Scientist: The target is a DinB-like domain-containing protein from Bacillaceae: MGTLKAWMDYLNSINGKEHDSFFKPYKEGKWSKAAIISHMMFWDRFFYEERLPHMLKGETLVGITAEQVEEMNKKAEEYAHSGITLQEIIDEALKYRQMLLDKLQDEDLSRTFTIKDRKISLQEYVNGEIEHDEHHLKQLKAK

The starting minibinder is: FHGLTAKQLADAFGFYIMNFLLDMAQLKNLIEATTDEEKKAEYQKRYDEVAQAKEEFKEMVWKADQ

Modelled complex:
């Protein structure tokens, strides 16, 4: 749980400050930092709204396809560059991560559910989310 | 290389990490269900191989991002 909070700590460290460079690609052909934050928010929303209710019931979930991932990532990037402010993206990212933390804090993380035909614990799923967080935190803190 | 660009792999990082974790979870479940010590050792070897492949994937993506 503390590692899921690392994302909140990052967002709070940049909250309420101007970061005009966040709308430029950090390298040619890469996402902007604003797009990375939007991406994190979109996937947190997906986790909270589409996955977590079924996981907490011990249900079987379908796997997400590479095409669905690509579509979600495209939408997150388009949202970041739609004319909204960086502060609006940060506020939404904080909201959804806090909602996840609030929902997970009282759960038994050893509980299991099935994705496709693979039984996995909630802790193992959260560990994957933490690896994803760490990947993007490296990008956001680079340079 | 896997027939994908470094950009394609980085953009779908979470998708590939989850696939590694699902494979590892399945092998863990087989290890726990198996009473044959030779099979258990084979599943453990496969688990360790998948875990190592996941770490190599993470390193590859990070190198490509620099």
């Amino acid at each position: 749980m503390g590692t899921l909070k690392a994302w909140m700590d990052y967002l709070n460290s940049i909250n309420g400050k101007e970061h005009d460079s966040f709308f430029k690609p950090y390298k040619e052909g890469k996402w902007s930092k604003a797009a990375i934050i939007s991406h994190m928010m979109f996937w947190d929303r997906f986790f909270y709204e589409e996955r977590l209710p079924h996981m907490l019931k011990g249900e079987t979930l379908v796997g997400i396809t590479a095409e669905q991932v690509e579509e979600m990532n495209k939408k997150a990037e388009e949202y970041a560059h739609s004319g909204i402010t960086l502060q609006e993206i940060i506020d939404e990212a904080l909201k959804y991560r806090q909602m996840l933390l609030d929902k997970l804090q009282d759960e038994d993380l050893s509980r299991t559910f099935t994705i496709k035909d693979r039984k996995i614990s909630l802790q193992e799923y959260v560990n994957g989310e933490i690896e994803h967080d760490e990947h993007h935190l490296k990008q956001l803190k680079a340079k | 290389f896997h027939g994908l660009t470094a950009k394609q792999l980085a953009d779908a990082f979470g998708f590939y990490i989850m696939n590694f974790l699902l494979d590892m979870a399945q092998l863990k479940n087989l290890i726990e269900a198996t009473t044959d010590e030779e099979k258990k050792a084979e599943y453990q070897k496969r688990y360790d191989e998948v875990a190592q492949a996941k770490e190599e994937f993470k390193e590859m993506v990070w190198k490509a991002d620099q």

Every structure and binding outcome here comes from prediction rather than measurement.

What is the predicted effect of the binder mutation L21->I on binding?

Colleague: Improvement. In the binder's first helix, L21 only grazes target E124, G128 and E131, whereas I21 rests against E124 and G128. Binder K54 also gains packing against target E131. Branching nearer the backbone probably fits this surface better. This becomes the parent sequence.

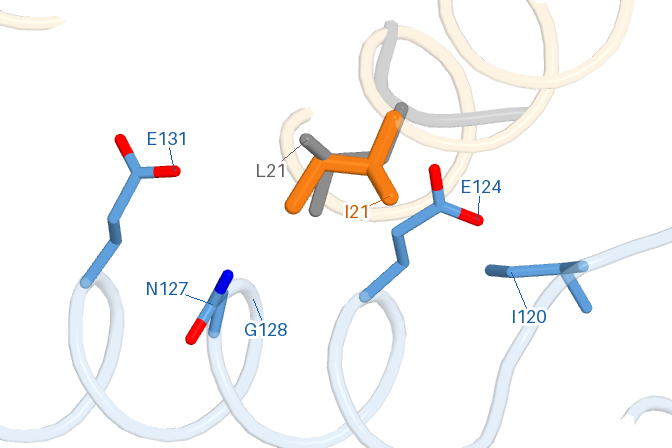
L21->I near target E124, G128 and E131, with the old side chain gray, the new one orange and target residues blue. Throughout, dashed lines are the polar contacts of just the one model drawn; the description keeps to bonds found in a majority of the models.

Scientist: Does A10->N reduce binding?

Colleague: No, it increases predicted binding. In the first helix, A10 has no consistent partner, while N10 hydrogen-bonds to target H135 and Q139. The amide's bonds apparently outweigh a lost contact between binder F15 and target T65. N10 is carried forward.

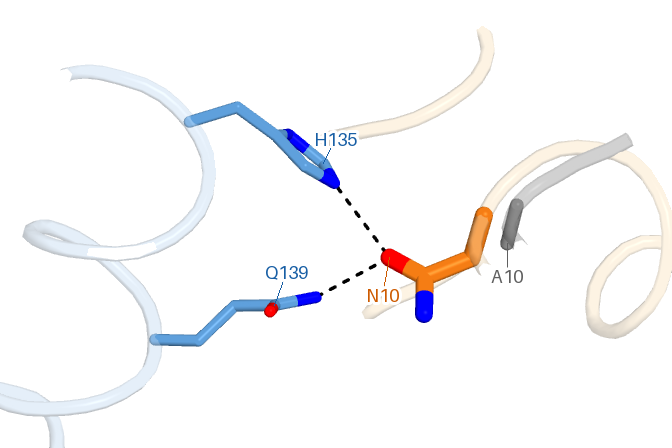
A10->N with target H135 and Q139.

Scientist: Where does F15->Y stand relative to the parent sequence?

Colleague: Level with it in modelled binding. Both rings lie against target A66 and V69 from the first helix, and tyrosine also reaches T65. That extra contact brings no clear benefit, so F15 stays.

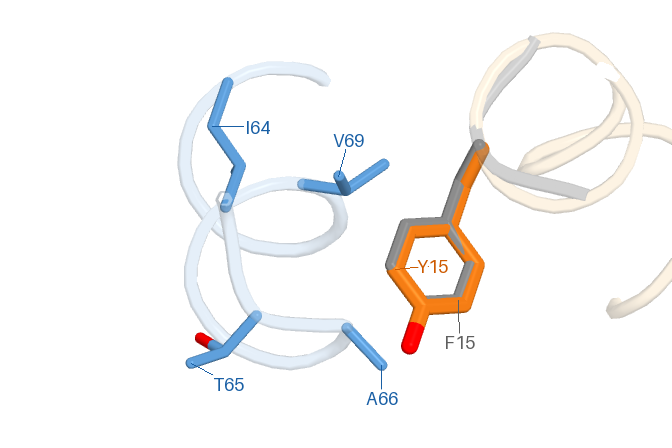
F15->Y with target T65, A66 and V69.

Scientist: Is the variant with D11->A and G14->E an improvement or a regression?

Colleague: A large predicted regression. Both sit in the first helix. A11 keeps the backbone hydrogen bond to target N73 but loses aspartate's contact with W31. Binder G14 hardly meets target H132, while E14 presses against H39 and H132.

Binder K7 gains contacts with target W31 and E77, but binder I17 and I21 lose their packing against target E131 and E124, respectively. Glutamate may crowd a place where the helix needs to lie close, though neither mutation is tested alone. Both are dropped.

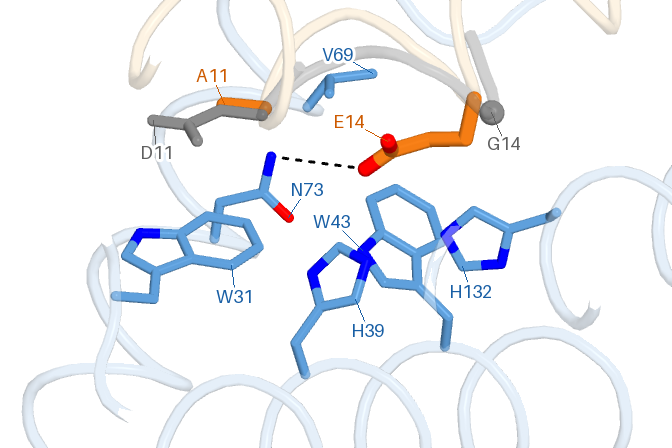
D11->A and G14->E with target W31, H39, N73 and H132.

Scientist: Is binding gained or reduced with L22->E and K58->R?

Colleague: Reduced, in the prediction. L22, in the first helix, nestles against target I115, R118 and I120. Glutamate keeps only I120 of these and adds a salt bridge to target K116. In the second helix, R58 preserves lysine's salt bridge to target E131. Putting a charge on a largely nonpolar patch is the likelier cause, but the two effects are not separated. The parent sequence stays.

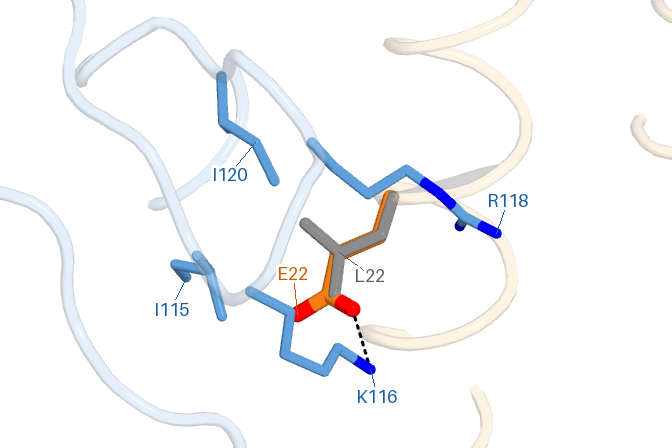
L22->E with target I115, K116, R118 and I120.

Scientist: Give me a verdict on the expected effect of I17->V with L22->H.

Colleague: Decline. It is a large one, and the variant has no reliable predicted placement on the target, so there are no new contacts to interpret. Valine may shorten the first helix's reach toward target E131, which I17 touches, and polar histidine may suit target I115 and I120 less well than leucine. Either or both could be responsible, and neither is kept.

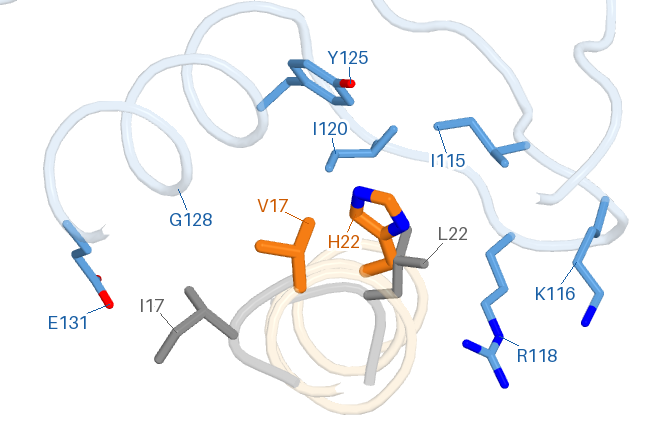
I17->V and L22->H with target I115, R118, I120 and E131.

Scientist: Does D11->G with A12->L reduce binding?

Colleague: No, computed binding increases. In the first helix, A12 only brushes target V69 and N73, while L12 lies against A66, V69 and E70. Binder G11 retains the backbone bond to target N73 and gives up W31. Binder K7 now meets target W31 and forms a salt bridge with E77, and binder F15 regains target T65. Binder D65 loses its bonds to target K27 and K30.

Leucine plausibly buries more nonpolar surface, and removing aspartate may free K7, which gains the same contacts in the variant containing D11->A. Neither mutation can take sole credit, and both join the parent sequence.

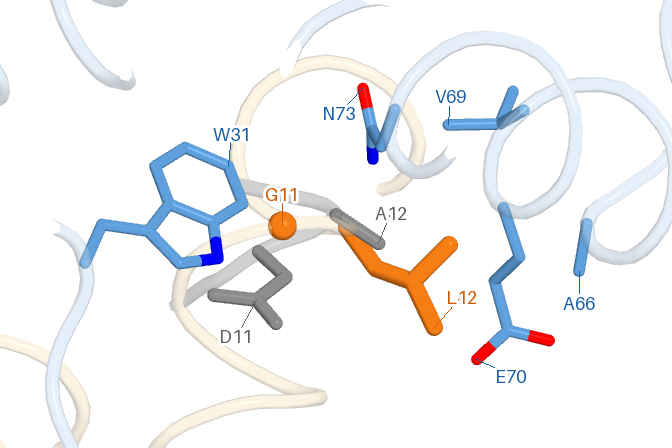
D11->G and A12->L with target W31, A66, V69, E70 and N73.

Scientist: Where does N10->L stand against that parent sequence?

Colleague: Behind it in predicted binding. Leucine touches target W31 and H136 but cannot make asparagine's hydrogen bonds to H135 and Q139. Binder W62 and D65 also lose packing against target Q139. This site seems to value hydrogen bonding above nonpolar bulk, so N10 stays.

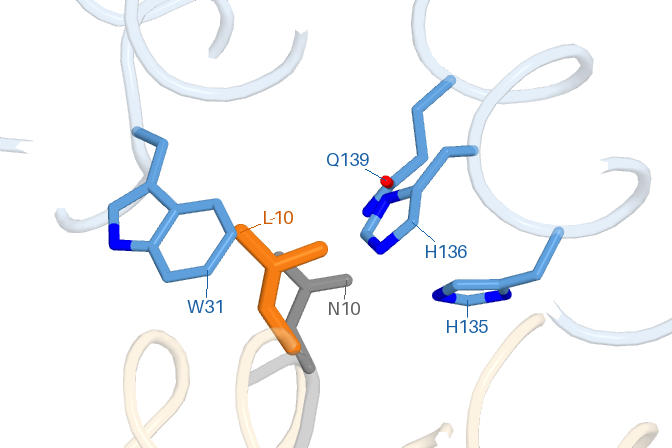
N10->L with target W31, H135, H136 and Q139.

Scientist: Is L22->I an improvement or a regression?

Colleague: Neither; it is predicted to perform on par. Isoleucine keeps target I115 and R118 but loses I120. Binder M18 gains contact with target G128, while binder Q26 loses a hydrogen bond to target R118. A similarly sized nonpolar side chain seems adequate here. L22 remains.

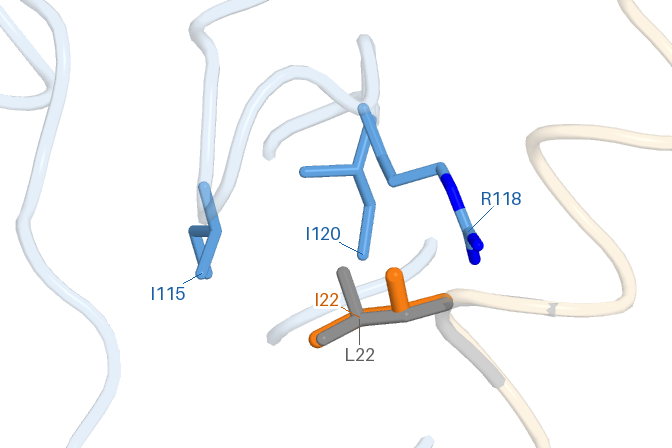
L22->I with target I115, R118 and I120.

Scientist: Is binding gained or reduced with I21->H?

Colleague: Neither; modelled binding is about unchanged. In the current parent sequence, I21 rests on target E124. Histidine touches target E124 and G128 and hydrogen-bonds to E124 and E131, but binder K28 loses its salt bridge to target E124. The gains and loss may cancel, and I21 is retained.

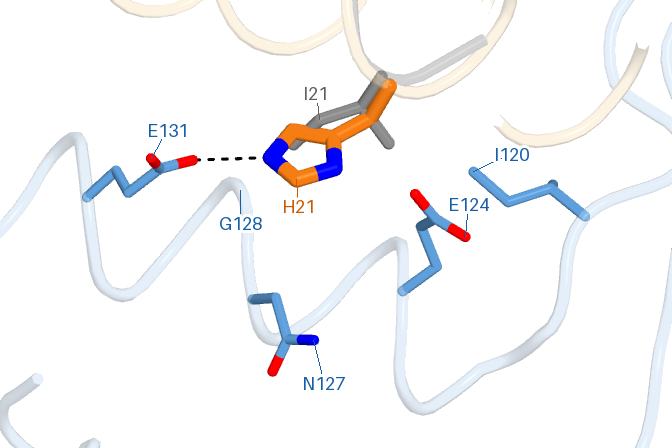
I21->H with target E124, G128 and E131.

Scientist: What is the predicted effect of M18->L with N29->H?

Colleague: None. Both lie in the first helix. L18 keeps methionine's contact with target Y125 and adds I115. Binder H29 keeps asparagine's hydrogen bond to the backbone of target K119 and also leans against that residue. Binder I17 gains target G128, while binder Q26 loses its hydrogen bond to target R118. Both replacements appear to preserve the original roles, and neither is adopted.

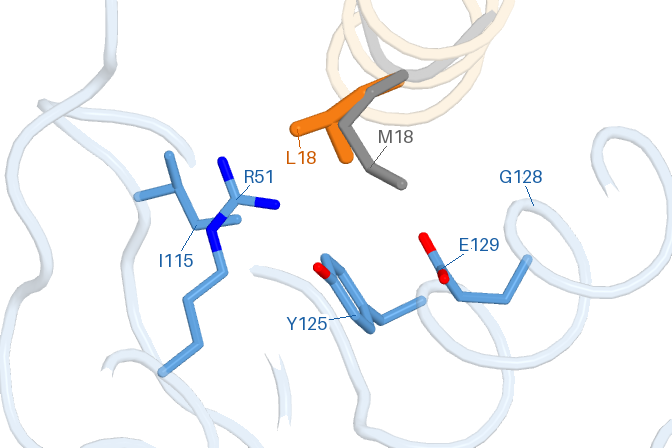
M18->L with target I115 and Y125.

Scientist: Does Q8->E reduce binding?

Colleague: No, predicted binding holds. Q8, in the first helix, scarcely reaches target E70, and glutamate puts a like charge near it. Any repulsion seems minor, perhaps because water screens this peripheral site. Q8 stays.

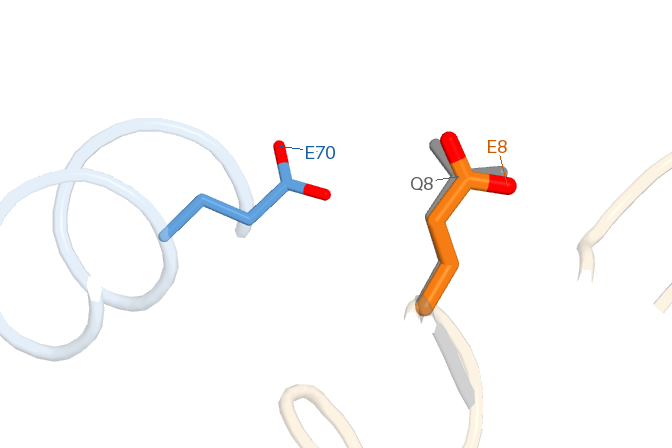
Q8->E with target E70.

Scientist: Where does K28->R stand relative to the parent sequence?

Colleague: Level with it, by prediction. Either side chain reaches from the first helix to form a salt bridge with target E124, which probably explains the tie, although binder Q26 loses its hydrogen bond to target R118. K28 is kept.

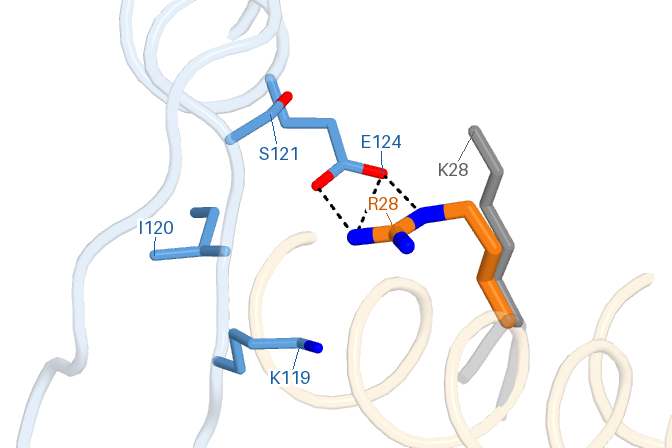
K28->R with target K119, I120 and E124.

Scientist: Is D23->E an improvement or a regression?

Colleague: Neither; computed binding is comparable. The longer acid keeps this first-helix position's salt bridge to target R118, whose flexibility may accommodate either length. D23 remains.

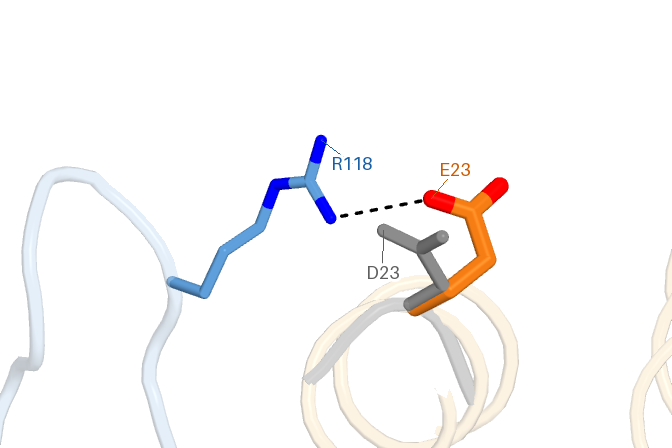
D23->E with target R118.

Scientist: Is binding gained or reduced with D23->Q?

Colleague: Neither; it is expected to stay about the same. Neutral glutamine gives up the salt bridge and only skims target R118. That suggests the charge pair contributes little overall, as is common when water competes for both partners. The parent sequence is unchanged.

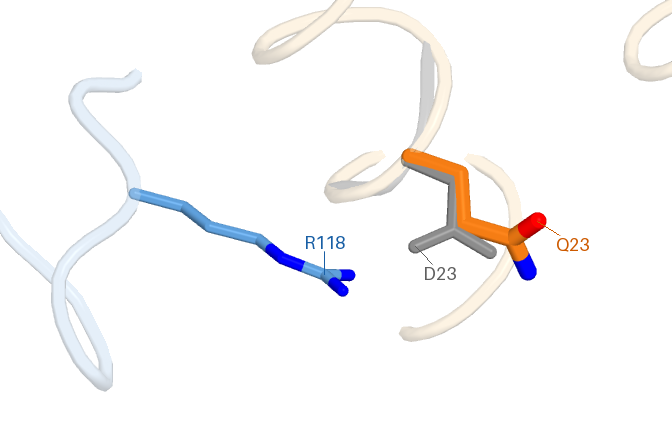
D23->Q with target R118.

Scientist: Describe the predicted binding consequence of A64->Y.

Colleague: None. Near the end of the second helix, both residues hydrogen-bond to target K30 through their backbone, and the ring finds no additional partner. A64 stays.

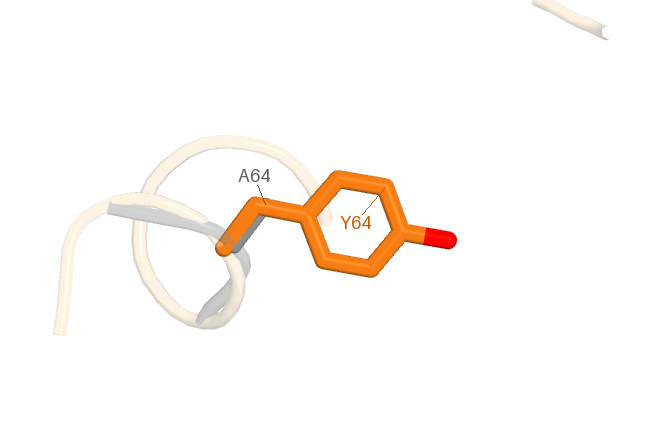
A64->Y, with no target residue close enough to be drawn.

Scientist: Which sequence is best overall?

Colleague: The one carrying A10->N, D11->G, A12->L and L21->I, which has a confidently modelled interface and is predicted to bind far better than the start: FHGLTAKQLNGLFGFYIMNFILDMAQLKNLIEATTDEEKKAEYQKRYDEVAQAKEEFKEMVWKADQ

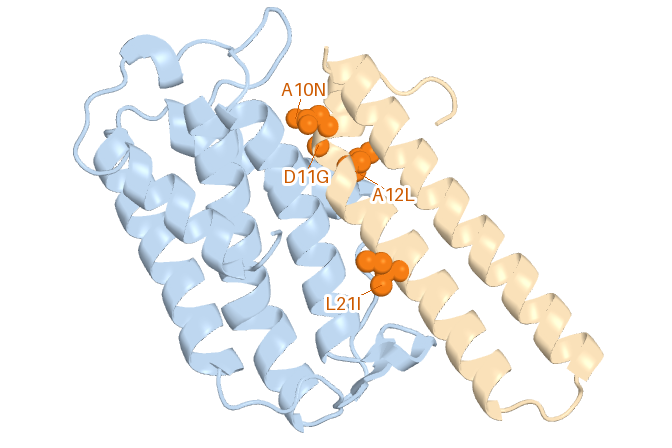
The final complex, with the target pale blue, the binder pale orange and side chains that differ from the start as orange spheres.

Scientist: What does this target want from a binder?

Colleague: The predictions favor a closely fitting first helix with nonpolar side chains at two patches: binder L12 and F15 against target A66 and V69, and leucine or isoleucine at binder position 22 against target I115 and R118. Between them, binder F13, I17 and M18 meet target H132, E131 and Y125, respectively. They also favor asparagine at position 10 for hydrogen bonds to target H135 and Q139, isoleucine or histidine at 21, and G11 together with L12.

The binder's second helix supplies salt bridges from K54 and K58 to target E131, though no variant removes those charges. Positions 8, 23, 28 and 64 tolerate the replacements tried without benefit. The predictions argue against leucine at 10 and, less certainly because the mutations come in pairs, against a large charged residue at 14 or a charged or polar one at 22.